# Mutations in an antibody Fv directed at a DUF2187 protein

The target was a DUF2187 domain-containing protein from the Bacillus cereus group, possibly a single domain of it: MDHNTKVKLGDYVQFLYRKNSNLQLTGFVVNILQNTIVVDITEMVDIEVDDVRQVVKHGYYNKVVPTQIKNNAS

The starting design was an antibody Fv: VH: QVQLQQPGAELVKPGTSMKLSCKASGYTFTNYRMHWVKQRPGQGLEWIGMIIPQFGITKYNENFKSKATLTVDKSSSTAYMQFSSLTSEDSAVYYCVRTLSPLGSDDYAFAYWGQGTTLTVSS VL: DIVLTQSPASLAVSLGQRATISCRASESLLFLDTNQLHWYQQKPGQPPKLLIFRASTLESGIPVRFSGSGSRTDFTLTINPVEADDVATYYCHQDLRYPLTFGSGTKLEIK

Predicted structure:
Amino acid sequence: MDHNTKVKLGDYVQFLYRKNSNLQLTGFVVNILQNTIVVDITEMVDIEVDDVRQVVKHGYYNKVVPTQIKNNAS
Amino acid sequence: QVQLQQPGAELVKPGTSMKLSCKASGYTFTNYRMHWVKQRPGQGLEWIGMIIPQFGITKYNENFKSKATLTVDKSSSTAYMQFSSLTSEDSAVYYCVRTLSPLGSDDYAFAYWGQGTTLTVSS
Amino acid sequence: DIVLTQSPASLAVSLGQRATISCRASESLLFLDTNQLHWYQQKPGQPPKLLIFRASTLESGIPVRFSGSGSRTDFTLTINPVEADDVATYYCHQDLRYPLTFGSGTKLEIK
Repeated sequence: MDHNTKVKLGDYVQFLYRKNSNLQLTGFVVNILQNTIVVDITEMVDIEVDDVRQVVKHGYYNKVVPTQIKNNAS
Repeated sequence: QVQLQQPGAELVKPGTSMKLSCKASGYTFTNYRMHWVKQRPGQGLEWIGMIIPQFGITKYNENFKSKATLTVDKSSSTAYMQFSSLTSEDSAVYYCVRTLSPLGSDDYAFAYWGQGTTLTVSS
Repeated sequence: DIVLTQSPASLAVSLGQRATISCRASESLLFLDTNQLHWYQQKPGQPPKLLIFRASTLESGIPVRFSGSGSRTDFTLTINPVEADDVATYYCHQDLRYPLTFGSGTKLEIK
């Protein structure tokens, strides 16, 4: 499924953390590159991920809406 | 013209709580992150936390999690920091700060600063 | 936490000479091809003012006599030539990891 053609700056995405595939992260797109996106994960409260940003390969994220993020955080 | 308006001074008694305000103008308030920074007299800068007004999303320095709560009122374009149980160690200048670029960009340098509120916690 | 160590803590420089201020990070600040390191100037009684972001990009309205260099863990702010208006404290700042942190500051004086 090709998600990179439909993603723009400021869109929300979900993806698996590369250091722990059991951890799903949510954030918003701050840069779009040829093979990857840069995602700001500031909103991930209560997890042990201190990075401001994550790099995610195209095809490894799903576009989401902000309300769904809050509803699914529990 | 971007402006972040803060009260110049606040004097409070130990053990009370209070809310510092930061009124933004000259830009679309919900499009930018807002940070808060503490500076004690003659000392350096300490990051307290940030809020994304559009979503109410916050991130705190662990040292301030039990001390400060960040909120916004979007209708008045105002950011707030509320303190719990003030002590003399909370006496400092507090700045609100807007990032250089809006949401959807990764230029997070601290471009626009309020004039600061001098908080004095006096017994 | 990323610790930013500035040196020297204070510096006295003659008018017209070069000032060099160092910031060393406890870990690399490189994210992809950019360094997440910023420089601020703070004059007495004023809030900090952004000078340089992403290690070397000069903020709009800042004189070209300010420049930033370095990469990864070692960064330098250079003021050349120093003018009287440059008396201030200078801070480096990182936004690679939470908590965001500042250097302890370097106070510049005219000799």

The site comprised strand residues, including Phe28, Val30, Asp40 and Arg53, and loop residues, including Thr42, Glu43 and Asp50 to Val52. Below, H: and L: mark the binder's heavy and light chains, and unprefixed residues belong to the target. Numbering is sequential along each chain. All structures and effects were computed, and none came from experiment.

## H:Phe55Ile and H:Gly104Leu

In the starting design, H:Phe55 of CDR-H2 rested on Pro66, while H:Gly104 of CDR-H3 only grazed Leu9, Gly10, Val29 and Val30. The predicted change in binding was a large increase, and this candidate became the running best.

H:Leu104 packed against Leu9, Gly10 and Phe28, whereas H:Ile55 merely brushed Tyr12 and Glu43. H:Asp106 gained a hydrogen bond to Asn31 but lost its packing on Val30, and H:Tyr108 stopped packing on Asp40. The leucine plausibly covered a hydrophobic patch that glycine had left open, although neither mutation was tested alone.

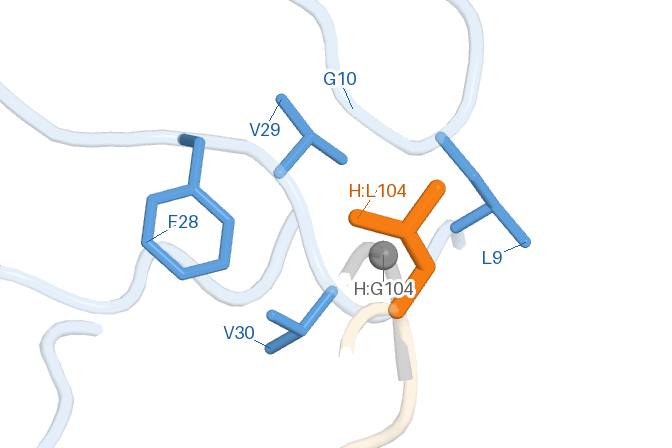
H:Gly104Leu beside Leu9, Gly10, Phe28, Val29 and Val30, with the old side chain gray, the new one orange and target residues blue. In every panel, a dashed line is a polar contact in that particular model; the description keeps to bonds found in a majority of the models.

## L:Phe31Met and L:Tyr98Ile

L:Phe31 of CDR-L1 lay against Val38, Arg53, Gln54 and Val55. L:Tyr98 of CDR-L3 hydrogen-bonded to Thr42, packed on Thr42 and Val52, and paired its backbone with that of Asp50. Together, the mutations rendered the binder far less potent in the prediction.

No reliable binding geometry emerged. Both aromatic rings had been removed at once, so the loss could not be assigned to either.

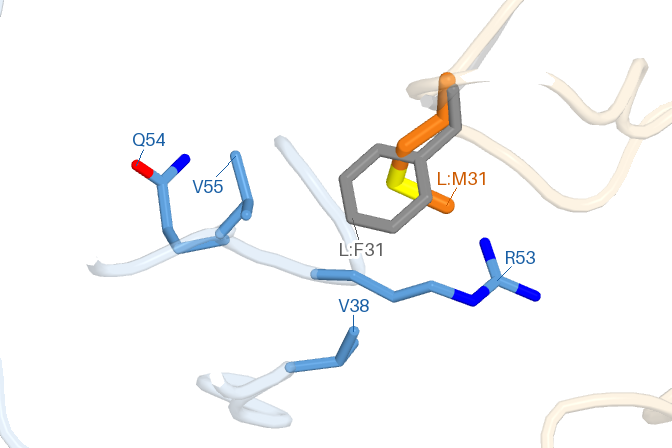
L:Phe31Met, overlaid on the earlier pose, with Val38, Arg53, Gln54 and Val55.

## L:Tyr98Pro

This candidate altered only L:Tyr98, the partner of Thr42, Asp50 and Val52. Predicted affinity fell sharply.

The binder could not be placed with confidence. Proline lacks the ring and hydroxyl of tyrosine as well as a backbone NH, so it may have disrupted side-chain and backbone contacts together.

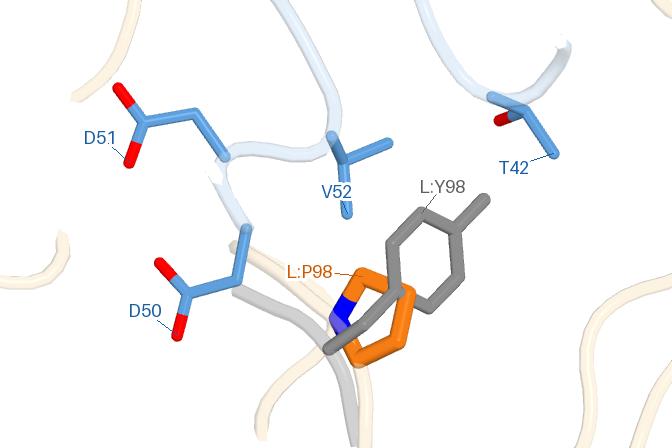
L:Tyr98Pro, overlaid on the earlier pose, with Thr42, Asp50, Asp51 and Val52.

## H:Arg33Lys and L:Gln36Glu

H:Arg33 of CDR-H1 formed a salt bridge with Asp40, and L:Gln36 of CDR-L1 lightly touched Arg53. The computed verdict was greatly reduced binding.

The model settled on no dependable pose. Lysine keeps the charge of arginine but may have lacked the reach or geometry for Asp40. Alternatively, the glutamate may have been poorly accommodated, despite the positive Arg53 nearby.

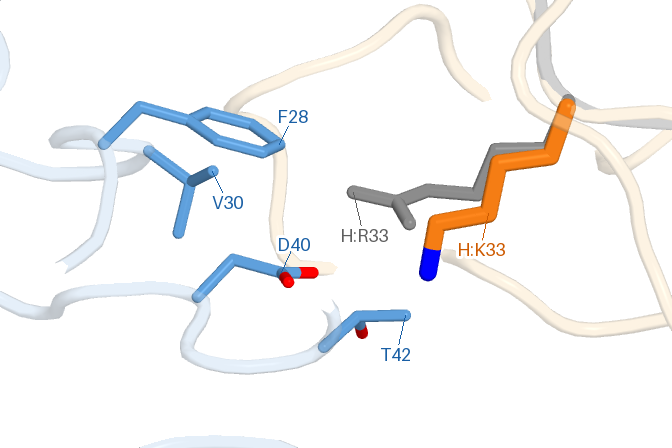
H:Arg33Lys, overlaid on the earlier pose, with Phe28, Val30, Asp40 and Thr42.

## L:Leu100Arg

L:Leu100 of CDR-L3 made only marginal contact with Val52. Carrying arginine there, the binder formed a weaker predicted interaction than the running best.

The arginine found no stable target partner. H:Ile52 lost its packing on Phe28, and Val52 lost both its packing with H:Tyr108 and its backbone bond to L:Leu96. A charge in this nonpolar setting probably unsettled the surrounding loops.

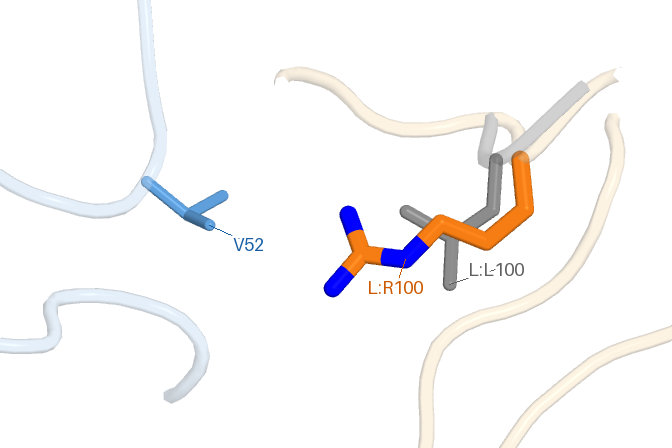
L:Leu100Arg beside Val52.

## H:Ile52Asn

H:Ile52 of CDR-H2 packed against Phe28. With asparagine in its place, the modelled change in binding was a large decrease.

No trustworthy pose was obtained. A polar amide was presumably a poor replacement for a branched hydrocarbon against the phenyl ring.

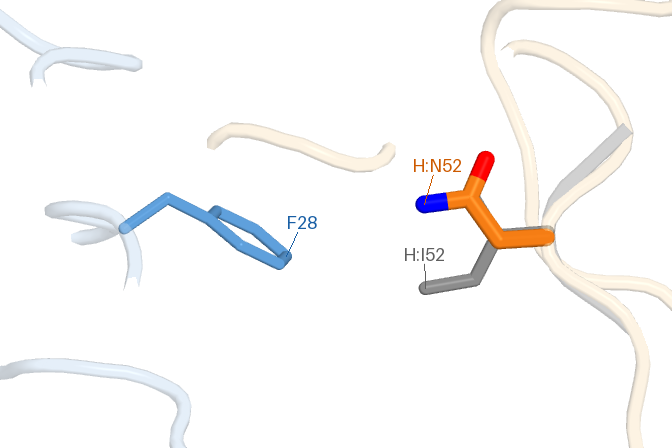
H:Ile52Asn, overlaid on the earlier pose, with Phe28.

## L:Phe31Tyr

This mutation added a hydroxyl to the ring that lay on Val38, Arg53, Gln54 and Val55. It was predicted to make the binder much less potent.

The arrangement of the complex became uncertain. The hydroxyl may have been crowded, or buried near the valines without a hydrogen-bond partner.

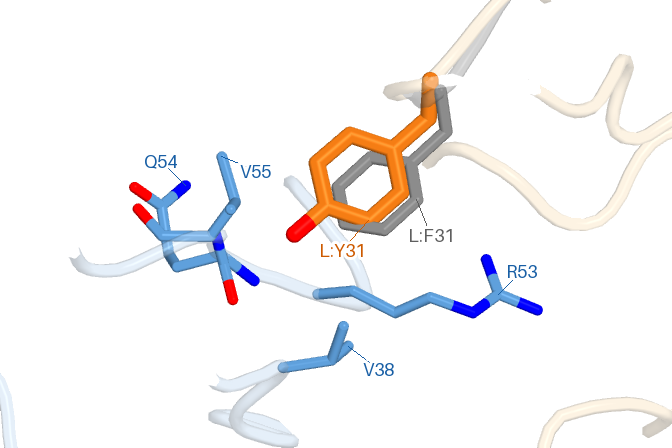
L:Phe31Tyr, overlaid on the earlier pose, with Val38, Arg53, Gln54 and Val55.

## H:Lys59Leu and H:Tyr108Trp

H:Lys59 of CDR-H2 rested on Thr42, while H:Tyr108 of CDR-H3 hydrogen-bonded to Asp40 and packed on Val52 and Arg53. Computed affinity dropped steeply.

Again, no convincing pose was found. Tryptophan is bulkier and lacks the hydroxyl suited to Asp40, and leucine removed a positive charge near an acidic loop. Either could have been responsible.

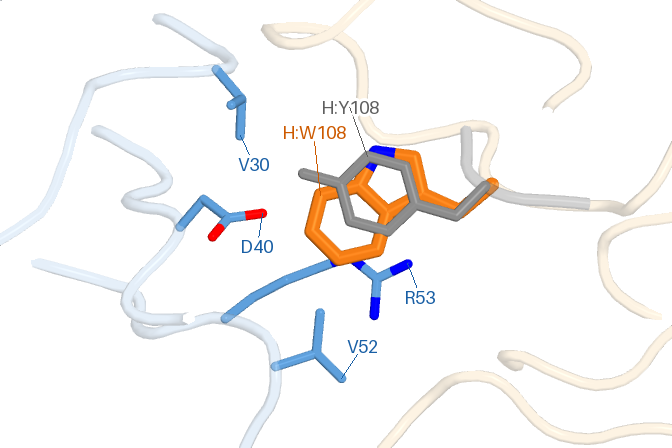
H:Tyr108Trp, overlaid on the earlier pose, with Val30, Asp40, Val52 and Arg53.

## H:Leu103Phe

H:Leu103 of CDR-H3 packed against Phe28. The verdict on phenylalanine was improved predicted binding, and this candidate became the running best.

H:Phe103 kept the contact. In addition, H:Ile55 now reached Phe28, and H:Asp106 packed on Val30 and Asn31. The larger aromatic surface probably fitted Phe28 better and tightened the neighbouring loops around it.

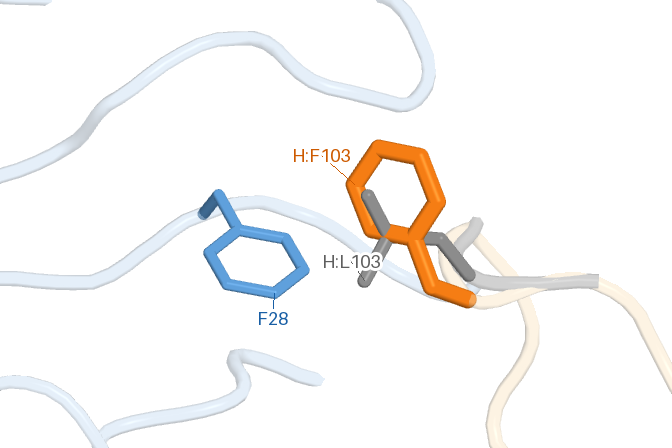
H:Leu103Phe beside Phe28.

## L:Phe31Leu

Here leucine replaced the ring that covered Val38, Arg53, Gln54 and Val55. The modelled interaction roughly matched that of the running best, and the mutation was not retained.

L:Leu31 held only Arg53 and Val55. H:Ile55 also lost Phe28, and H:Lys59 lost a hydrogen bond to the Met44 backbone. Given the tyrosine result, a fitting nonpolar side chain seemed to matter more here than aromaticity.

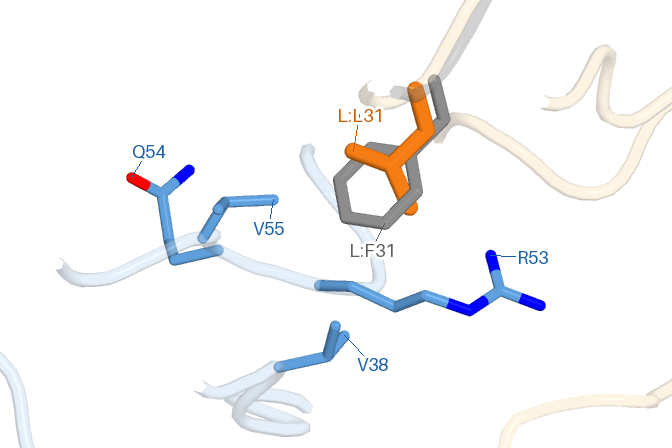
L:Phe31Leu beside Val38, Arg53, Gln54 and Val55.

## L:Leu100Trp

This candidate placed tryptophan where L:Leu100 grazed Val52. Predicted binding increased, and it became the running best.

L:Trp100 itself still scarcely touched Val52. However, L:Gln36 now hydrogen-bonded to and packed on Arg53, and L:Arg97 no longer lay near the like-charged Lys19. The H:Lys59 bond to Met44 and the L:Phe31 contact with Gln54 were lost. The benefit was probably indirect, with an uncharged, bulky ring supporting nearby loops in a way that arginine had not.

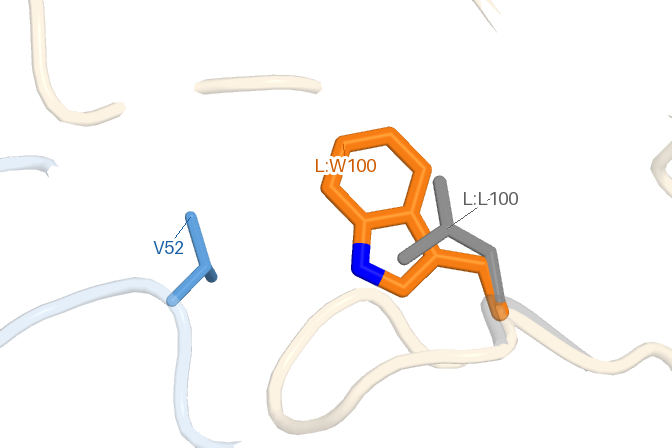
L:Leu100Trp beside Val52.

## L:Leu96Trp

L:Leu96 of CDR-L3 formed a backbone-to-backbone hydrogen bond with Val52. Tryptophan rendered the binder less potent in the prediction.

That bond disappeared, and the ring only skimmed Asp51, Val52 and Arg53. H:Met50 gained packing on Thr42, but L:Arg97 again approached Lys19. The bulky side chain had probably shifted the backbone out of its pairing.

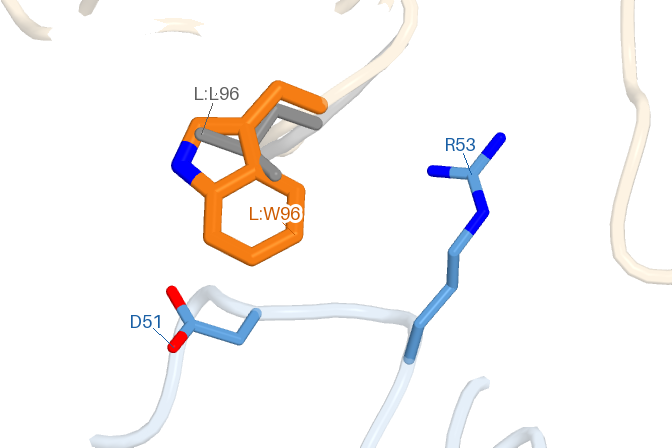
L:Leu96Trp beside Asp51 and Arg53.

## H:Asn31Glu and H:Gly56Asp

Neither H:Asn31 of CDR-H1 nor H:Gly56 of CDR-H2 had a persistent target contact. Predicted affinity stayed essentially flat, and the running best was kept.

The new acidic side chains made no lasting contact either, and were presumably too distant to matter.

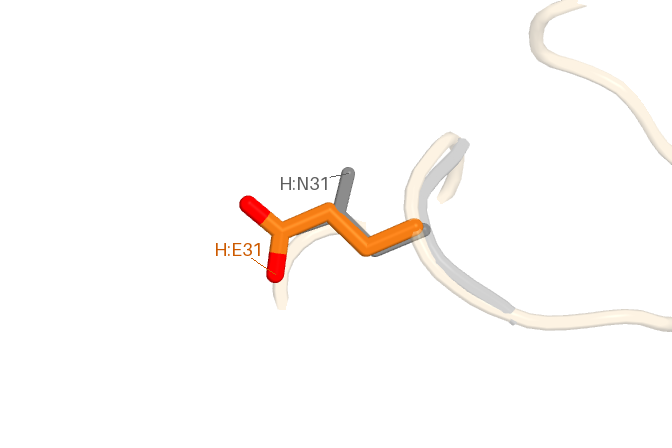
H:Asn31Glu, with no target residue near enough to draw.

## H:Gly56Asp

The mutation at the non-contacting H:Gly56 was also tested alone. The computed verdict was essentially unchanged binding, and it was not carried forward.

The aspartate again stayed clear of the target, which suggested that the preceding pair had concealed no opposing effects.

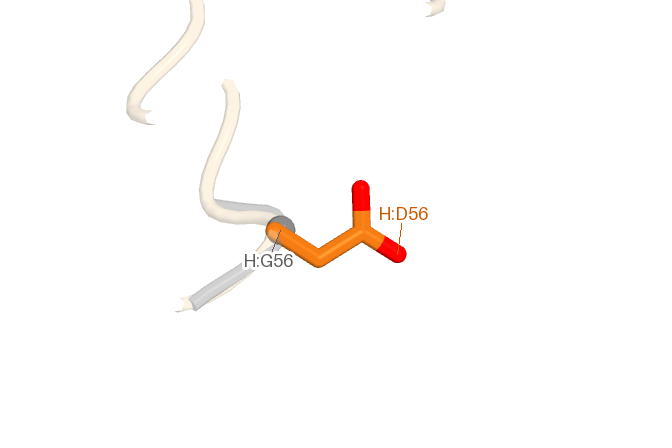
H:Gly56Asp, with no target residue close enough to be shown.

## H:Asp106Asn

H:Asp106 of CDR-H3 packed on Val30 and Asn31, hydrogen-bonded to Asn31, and made a backbone hydrogen bond with Arg53. Carrying asparagine, the binder was predicted to interact more weakly than the running best.

H:Asn106 kept Val30 and Arg53 but lost Asn31. New bonds from H:Lys59 to the backbones of Thr42 and Met44, and packing of L:Trp100 on Val52, did not compensate. The carboxylate was likely the better hydrogen-bond acceptor for Asn31.

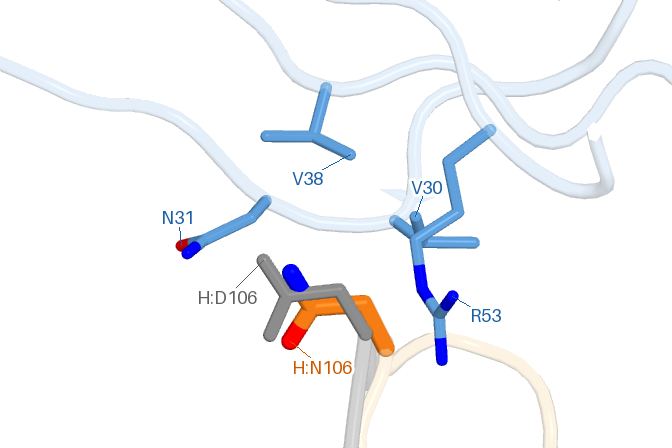
H:Asp106Asn beside Val30, Asn31, Val38 and Arg53.

## H:Asp106Gly and L:Tyr98Asn

H:Asp106 engaged Val30, Asn31 and Arg53, while L:Tyr98 engaged Thr42, Asp50 and Val52. The predicted change in binding was a large decrease.

No well-defined pose remained. Both positions had also fared badly when mutated singly to other residues, so both losses may have contributed.

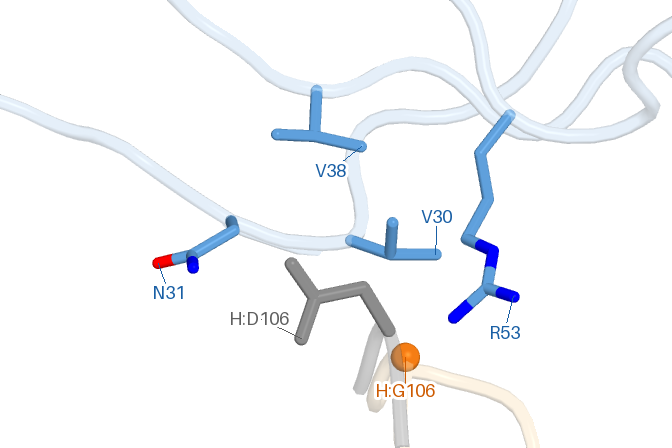
H:Asp106Gly, overlaid on the earlier pose, with Val30, Asn31, Val38 and Arg53.

## The design carrying H:Phe55Ile, H:Leu103Phe, H:Gly104Leu and L:Leu100Trp

The best design overall was: VH: QVQLQQPGAELVKPGTSMKLSCKASGYTFTNYRMHWVKQRPGQGLEWIGMIIPQIGITKYNENFKSKATLTVDKSSSTAYMQFSSLTSEDSAVYYCVRTLSPFLSDDYAFAYWGQGTTLTVSS VL: DIVLTQSPASLAVSLGQRATISCRASESLLFLDTNQLHWYQQKPGQPPKLLIFRASTLESGIPVRFSGSGSRTDFTLTINPVEADDVATYYCHQDLRYPWTFGSGTKLEIK

Its interface was modelled with confidence, and its predicted binding was far better than that of the starting design.

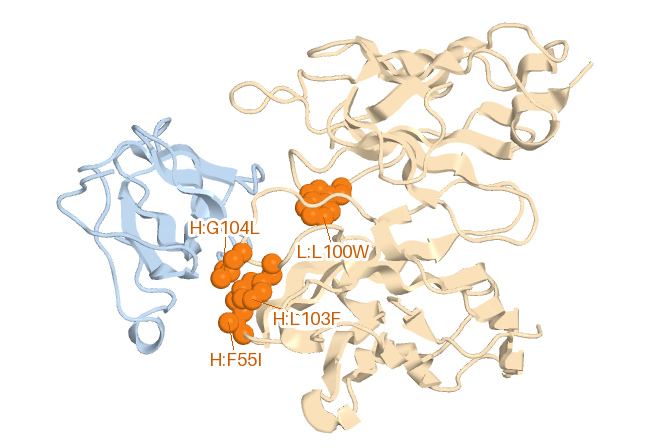
The final complex, with the target pale blue, the binder pale orange and side chains differing from the start as orange spheres.

## What the predictions favored

The predictions favored hydrophobic coverage of Phe28 and the adjacent Leu9 and Gly10, supplied by H:Ile52, H:Ile55, H:Phe103 and H:Leu104. They also favored nonpolar phenylalanine or leucine at L:31, against Arg53 and Val55, and tryptophan at L:100, apparently as indirect support.

Polar contacts completed the interface. Asp40 was met by H:Arg33 and H:Tyr108, Asn31 by H:Asp106, Arg53 by L:Asp95 and L:Gln36, and Asp51 by L:Arg97, though several of these were never varied alone. CDR-L3 paired its backbone with Asp50 and Val52, and every candidate lacking L:Tyr98 fared far worse.

The changes to avoid were a polar group at H:52 or L:31, a positive charge at L:100, extra bulk at L:96, and loss of the L:98 tyrosine or the H:106 carboxylate. Acidic residues at H:31 and H:56, away from the target, brought no predicted benefit.